Target, a eukaryotic UBC core domain-containing protein (possibly just one domain of it): MRHWTGTIIGPPNTVHDGRIYTLKIYCDENYPNKPPQVRFETRVAMNGVSDTGVVDLQRFPLLASWNREDTMEKVLVVLRREMASPANRKLPQPQEGTIY

Starting binder, a nanobody (VHH) of 125 residues: EVQLVESGGGLVQPGGSLRLSCAASGFTLSDYFMAWFRQAPGKEREGVSGIIISLGFTYYADSVKGRFTISSDNAKNTVYLQMNSLRPEDTAVYYCARGYVYQGVVLYNDDYIYWGKGTLVTVSS

In silico complex, binder last:
């Protein structure tokens, strides 16, 4: 199992602006044929992220139909884009920099 | 070969100061997100501060804002973390890390040489 650390720089003009989010990404031998496991370490309130920080990739249309050409970078970019969506961009957030 | 070497840790009293250095070799600092992480005993590694030199972007965790300052010296290929007004809760091993920036996200391989070995900071009276 391979371990990666991801960082998302909060998108501008959202409640996430100016925040940094750290994520853990776990890849087993089936990656990239199967998607990685992704978990936020930095607390965030957004659709598709559980109250323990686990990311449900099925909740994100661009990630739900995973294919072997998809990358860990794409996962992070899609999550960042979703932070700026109407559903998430103004959601009340936990205290900045707190972790699970 | 990419290498990151942290130095400058030590024992310091509360309210004291330390300056950490991260000497980089095998790459040019300005192309990357350079970050400091820390790990206290029994805790996961957490982000402290980061810099993207080419963009002039800096970031600080709320717990260190106003006390810590990140900077760089491109001629020495070195990133610094000036830590002032140190508190016992700042006690940790501090790691320098290199990340590639793509569309507002950064990716680090935990099993790769893009992490330094760390430098211990102990804040105790």
């Amino acid at each position: 199992m391979r371990h990666w650390t991801g960082t998302i720089i909060g998108p501008p003009n959202t409640v996430h602006d100016g925040r940094i989010y750290t994520l853990k990404i776990y890849c087993d031998e089936n990656y990239p044929n199967k998607p990685p496991q992704v978990r936020f370490e930095t607390r965030v309130a957004m659709n598709g992220v559980s109250d323990t920080g686990v990311v449900d990739l099925q909740r994100f249309p661009l990630l739900a139909s995973w294919n072997r050409e998809d990358t860990m970078e794409k996962v992070l970019v899609v999550l960042r884009r979703e932070m700026a969506s109407p559903a998430n961009r103004k959601l009340p957030q936990p205290q900045e920099g707190t972790i699970y | 070969e990419v290498q990151l070497v942290e130095s400058g840790g030590g024992l310091v009293q509360p309210g004291g100061s330390l300056r950490l250095s991260c000497a980089a070799s095998g790459f040019t600092l300005s192309d990357y997100f350079m970050a400091w992480f820390r790990q206290a005993p029994g805790k996961e590694r957490e982000g402290v501060s980061g810099i993207i030199i080419s963009l002039g972007f800096t970031y600080y965790a709320d717990s260190v804002k106003g006390r810590f300052t990140i900077s760089s010296d491109n001629a020495k290929n070195t990133v610094y973390l000036q830590m002032n007004s140190l508190r016992p809760e700042d006690t940790a091993v501090y790691y320098c890390a290199r990340g590639y920036v793509y569309q507002g996200v950064v990716l680090y391989n935990d099993d790769y040489i893009y992490w330094g070995k760390g430098t211990l900071v102990t804040v105790s009276s």

The site on the target includes strand residues H3 through I9, I20 and I25, helical residues M72, E73, L76, V77 and R80, and loop residues G18, R19 and E96. Numbering is sequential along each chain, with no antibody scheme applied.

All the structures here, and every gain, loss or tie, are computational estimates rather than measurements. Each mutant is made from, and compared with, the best design so far, called the parent. The first parent is the starting nanobody, which cannot be placed on the target with confidence.

## Mutant 1: Y112T

Y112T, in CDR3, gives a gain in predicted affinity. The binder now adopts a defined pose, with T112 resting against the target's W4. There is no reliable earlier pose for comparison, but the smaller side chain may let the loop settle where tyrosine did not. This mutant becomes the parent.

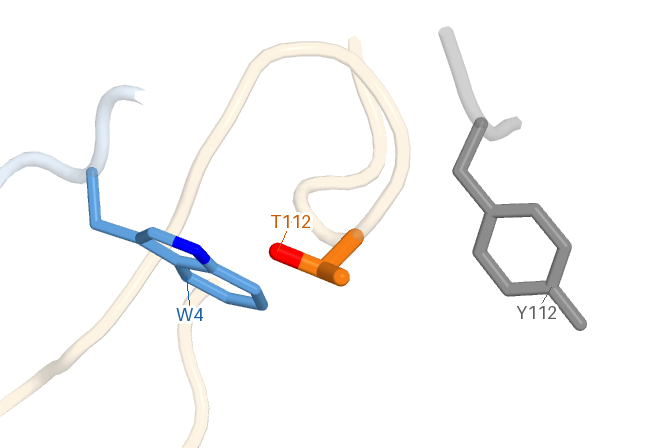
Y112T near target W4, with the old binder laid onto the new pose; in the close-ups, the old side chain is gray, the new one orange and target residues blue. Each close-up shows one of several predicted models, with close polar atoms joined by dashes; the text goes by what most predictions agree on, which may be fewer bonds.

## Mutant 2: V106I

In the V106I mutant, predicted recognition of the target improves over the parent. This CDR3 residue keeps its backbone hydrogen bond to the target's T7, and isoleucine adds packing against the same residue. Both side chains are β-branched and suit an extended strand, so the extra carbon probably adds reach without disturbing the pairing. V106I is carried forward.

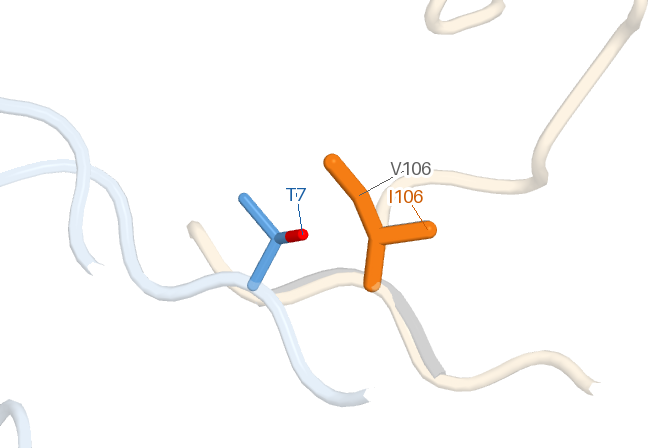
V106I beside target T7.

## Mutant 3: V101L

V101L, also in CDR3, is expected to leave the binder about as able to bind as before. Valine has no lasting contact with the target, and leucine only grazes the target's I9, apparently too lightly to matter. The parent keeps V101.

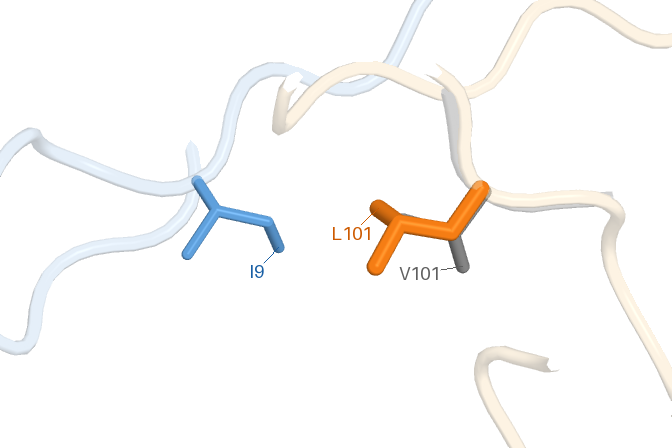
V101L with target I9.

## Mutant 4: I52T

Applied to the parent, the CDR2 substitution I52T is predicted to disfavor binding. Isoleucine brushes the target's I9, and threonine loses that contact. So light a touch may not be the whole explanation; a hydroxyl could also be unwelcome in nonpolar surroundings. I52 stays.

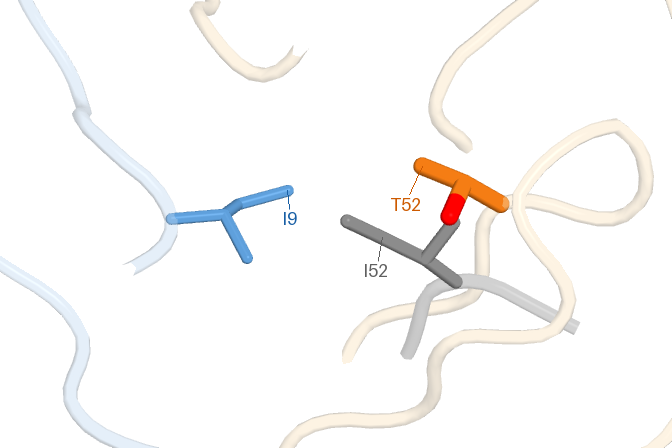
I52T with target I9.

## Mutant 5: T112W

Relative to the parent, T112W greatly weakens the modelled association. Threonine sits against the target's W4, whereas tryptophan finds no stable contact at all. Together with the original tyrosine, this suggests that large aromatic rings fit poorly at position 112. T112 is retained.

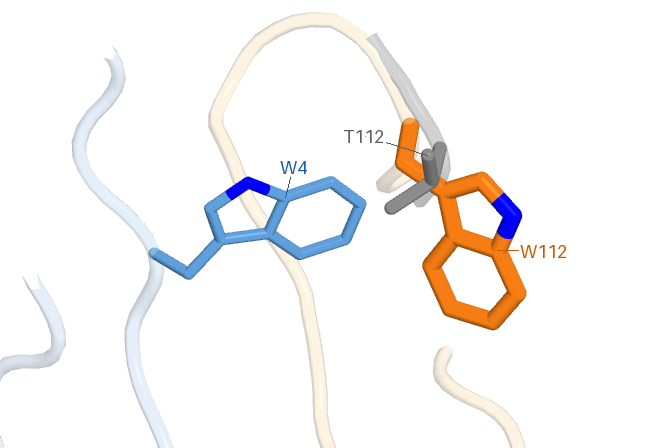
T112W near target W4.

## Mutant 6: F57L and Y108Q

Combining F57L in CDR2 with Y108Q in CDR3 brings a computed loss in binding. F57 lies against the target's I9 and I20, while leucine reaches only I20. Glutamine keeps the backbone hydrogen bond from position 108 to the target's T5 but loses tyrosine's packing there. Poorer coverage of the isoleucines is a plausible cause, though this mutant cannot separate the substitutions. Neither is kept.

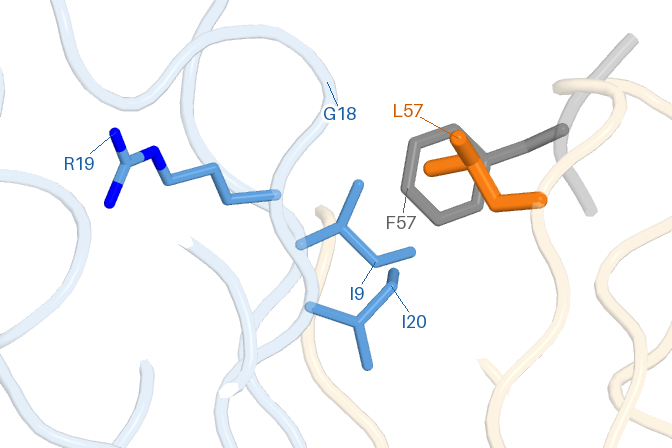
F57L with target I9, G18, R19 and I20.

## Mutant 7: L107M and N109F

The CDR3 pair L107M and N109F gives a large loss in predicted affinity. In the parent, L107 nestles among the target's W4, M72, E73 and L76, bridging strand and helix, and N109 also leans on W4. The mutant has no dependable pose. Either the more flexible methionine or the bulkier phenylalanine could upset the fit around W4, and both are discarded.

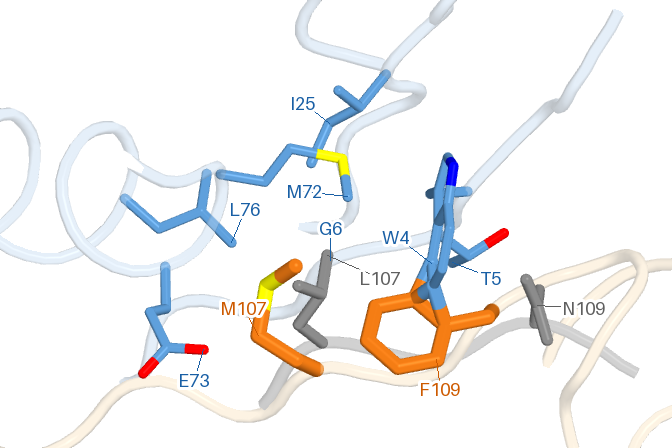
L107M and N109F with nearby target residues, including W4, M72, E73 and L76.

## Mutant 8: Y108D

In the Y108D mutant, computed recognition roughly equals the parent's. Aspartate preserves the backbone hydrogen bond to the target's T5, but the packing against T5 goes, as does that between binder T112 and target W4. Neither contact seems essential, which hints that F57L contributed to the loss in mutant 6. The parent is unchanged.

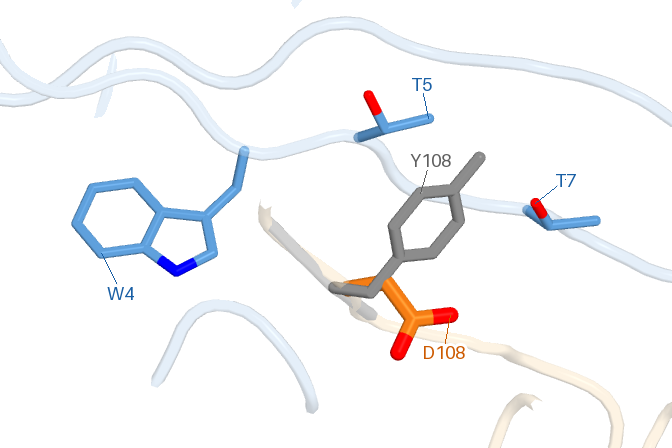
Y108D with target W4, T5 and T7.

## Mutant 9: Q103Y

Q103Y, in CDR3, is expected to leave the binder less able to bind. Glutamine lies against V77 on the target's helix, while tyrosine only skims V77 and R80. A flexible chain can probably follow this surface more closely than a rigid ring. Q103 stays.

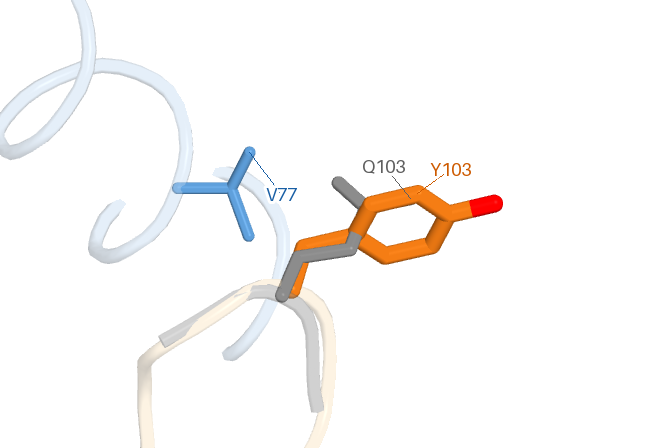
Q103Y beside target V77.

## Mutant 10: Y108H

Applied to the parent, Y108H is predicted to be about neutral for binding. Histidine reproduces both the backbone hydrogen bond and the packing that tyrosine makes with the target's T5, so the smaller ring appears to do the same job. The parent keeps Y108.

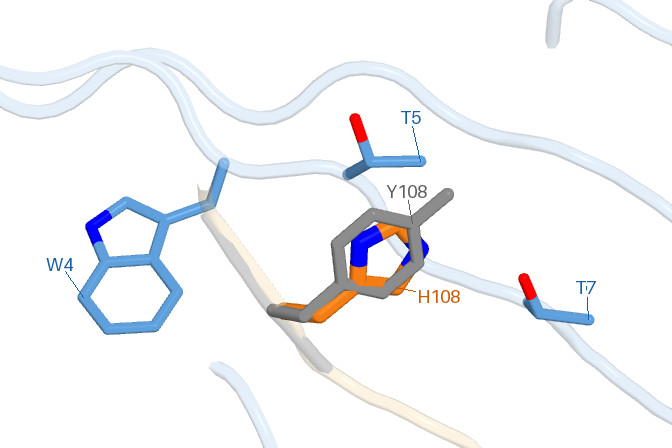
Y108H with target W4, T5 and T7.

## Mutant 11: Y102N

Relative to the parent, the CDR3 substitution Y102N leaves the modelled association essentially unaltered. Tyrosine rests on the target's E73 and V77. Asparagine gives up V77 but stays against E73 and forms a hydrogen bond to it. Such a bond competes with water, so it need not bring a net benefit. Y102 remains.

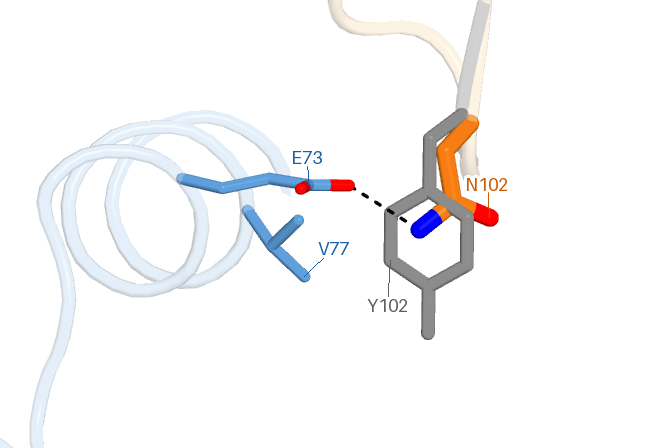
Y102N with target E73 and V77.

## Mutant 12: N109G

The computed consequence of N109G is a loss in binding. Asparagine's packing against the target's W4 dwindles to a faint touch, and the binder's L107 and T112 lose L76 and W4, respectively. In the framework, F37 now meets the target's T5, and E44 forms a salt bridge with target R39 while coming close to the like-charged E41. These scattered changes suggest that glycine loosens the loop and lets the pose shift. N109 stays.

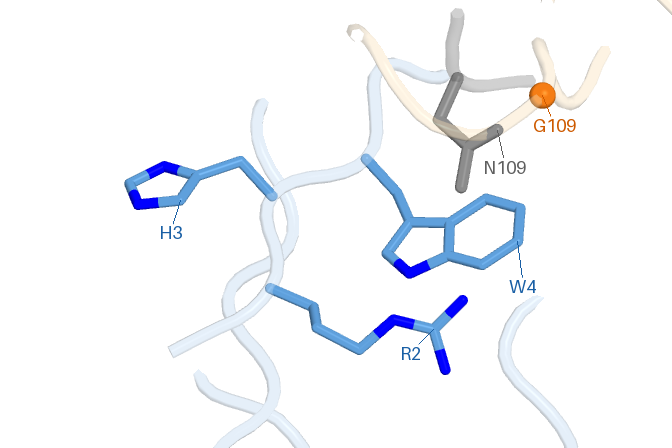
N109G with target R2, H3 and W4.

## Mutant 13: I52V and Y108T

Together, I52V and Y108T give a gain in predicted affinity. Valine grazes the target's I9 as isoleucine did. Threonine keeps the backbone hydrogen bond to the target's T5, without tyrosine's packing. These contacts do not explain the gain. Threonine's preference for strands might help, but neither substitution is tested alone, so neither can take the credit. Both enter the parent.

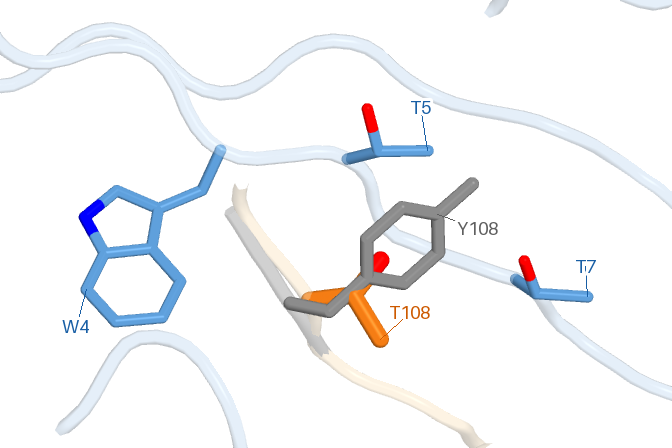
Y108T with target W4, T5 and T7.

## Mutant 14: D31T

In the D31T mutant, predicted recognition is poorer than in the parent. Neither side chain at this CDR1 position makes a persistent contact with the target, so the contacts offer no explanation. D31 is retained.

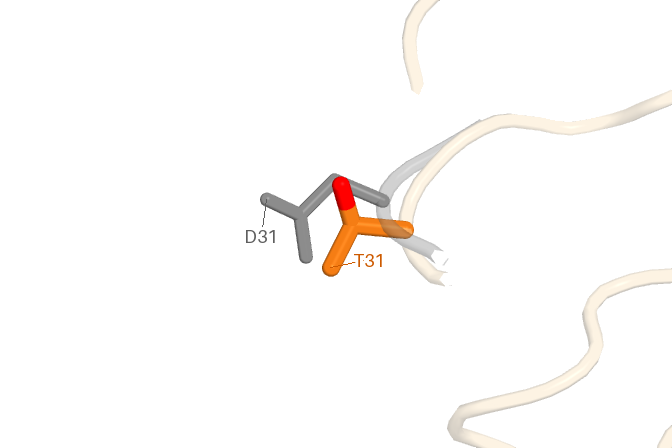
D31T, with no target residue close enough to be drawn.

## Mutant 15: F33Y

F33Y, in CDR1, is expected to leave the binder far less able to bind. Phenylalanine presses against the target's I20, and tyrosine hardly reaches it. The only chemical difference is a hydroxyl, which may lack room or a hydrogen-bonding partner beside this nonpolar residue. F33 stays.

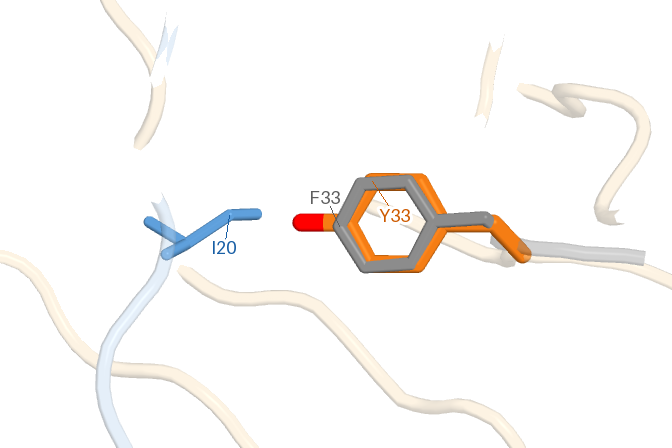
F33Y beside target I20.

## Mutant 16: T108I

Applied to the parent, T108I is predicted to disfavor binding strongly. The backbone hydrogen bond to the target's T5 survives, but elsewhere binder F57 leaves G18, L107 leaves L76, and K65 loses its salt bridge with E96. Isoleucine is β-branched like threonine, so strand preference alone cannot account for what works here. Tyrosine, histidine, aspartate and threonine all carry a polar group, and a wholly nonpolar side chain may disturb the pose. T108 stays.

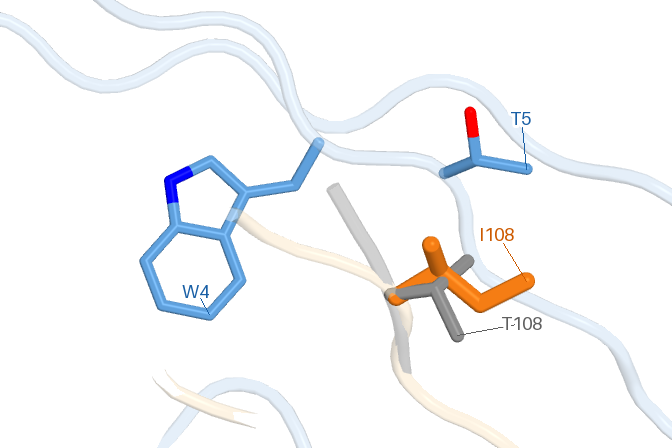
T108I with target W4 and T5.

## Mutant 17: G99L

Relative to the parent, G99L strengthens the modelled association. Neither residue at this CDR3 position holds a contact with the target, so the benefit is presumably indirect. Leucine might restrict the loop's motion or support it from within the binder. G99L is carried forward.

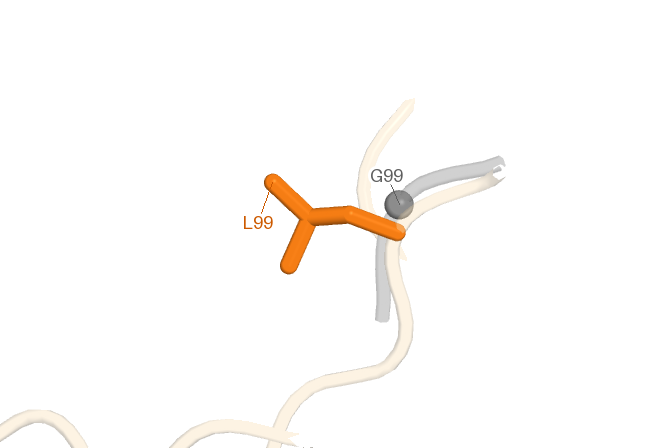
G99L, with no target residue near enough to appear.

## Mutant 18: L107F

L107F brings a computed loss in binding. Phenylalanine keeps leucine's contacts with the target's W4, M72 and L76 and extends to I25, while binder F33 newly meets target I9. Added contacts need not mean a better fit: the ring may be too large or rigid for the space between strand and helix. L107 stays.

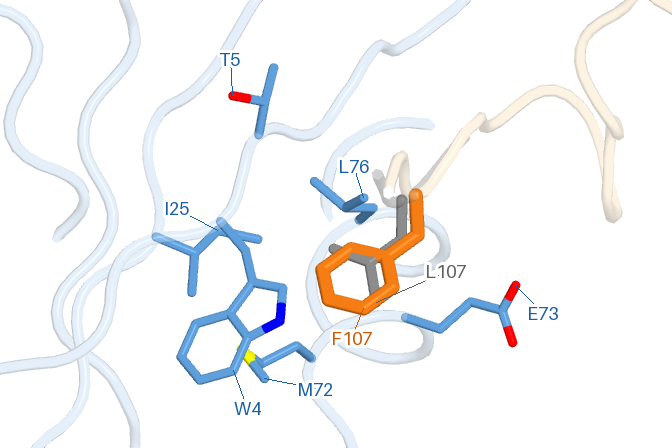
L107F among target W4, T5, I25, M72, E73 and L76.

## Mutant 19: Y102A

Y102A leaves predicted affinity near parity with the parent. Tyrosine's packing against the target's E73 and V77 shrinks to a glancing contact with E73. Since asparagine is also tolerated, this side chain seems to contribute little. The parent is unchanged.

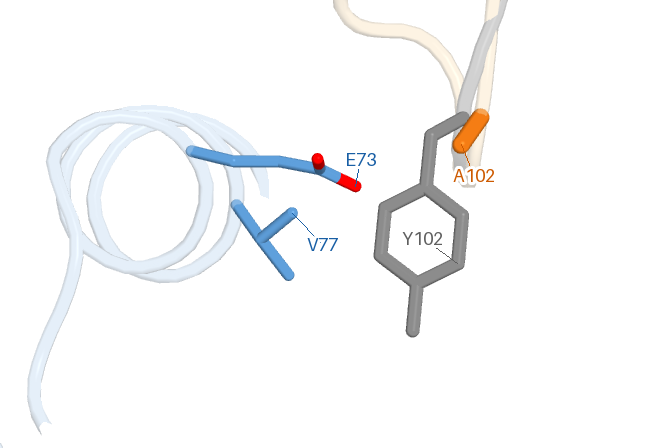
Y102A with target E73 and V77.

## The final design

The best design overall is mutant 17, which carries I52V, G99L, V106I, Y108T and Y112T. It is predicted to bind far better than the starting nanobody, with an interface modelled at moderate confidence.

Final sequence: EVQLVESGGGLVQPGGSLRLSCAASGFTLSDYFMAWFRQAPGKEREGVSGIVISLGFTYYADSVKGRFTISSDNAKNTVYLQMNSLRPEDTAVYYCARLYVYQGVILTNDDTIYWGKGTLVTVSS

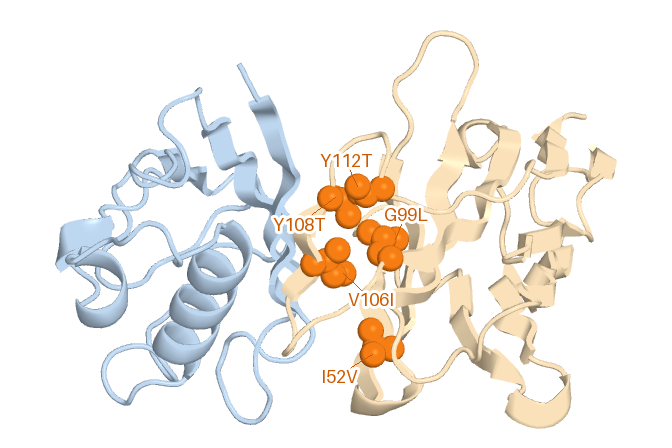
The whole final complex, with the target pale blue, the binder pale orange and the side chains that differ from the start as orange spheres.

## What this target wants

The predictions favor a CDR3 that runs along the target's strand, with the backbones of binder G104, I106 and T108 hydrogen bonding to target I9, T7 and T5. The intervening side chains reach toward the helix: V105, which is never varied, meets I8, L76, V77 and R80, and L107 meets W4, M72 and L76. Isoleucine is preferred to valine at 106, and leucine to phenylalanine at 107. Position 108 accepts several side chains bearing a polar group, with threonine in the best design. On the flanks, the predictions favor glutamine at 103 against V77 and asparagine at 109 against W4, while position 102 is permissive.

A second patch centers on the target's I20, covered by binder F33, F57 and Y59, with F57 also reaching I9 and G18. Phenylalanine is favored at 33 and, less certainly, at 57, along with a nonpolar residue at 52. Framework K65 adds a salt bridge to the target's E96. Leucine at 99, aspartate at 31 and a small residue at 112 are also favored, although none has a lasting target contact in the final model.

The predictions argue against large aromatics at 103, 107 and 112, an added hydroxyl at 33 or 52, isoleucine at 108, glycine at 109, and the combination of L107M with N109F.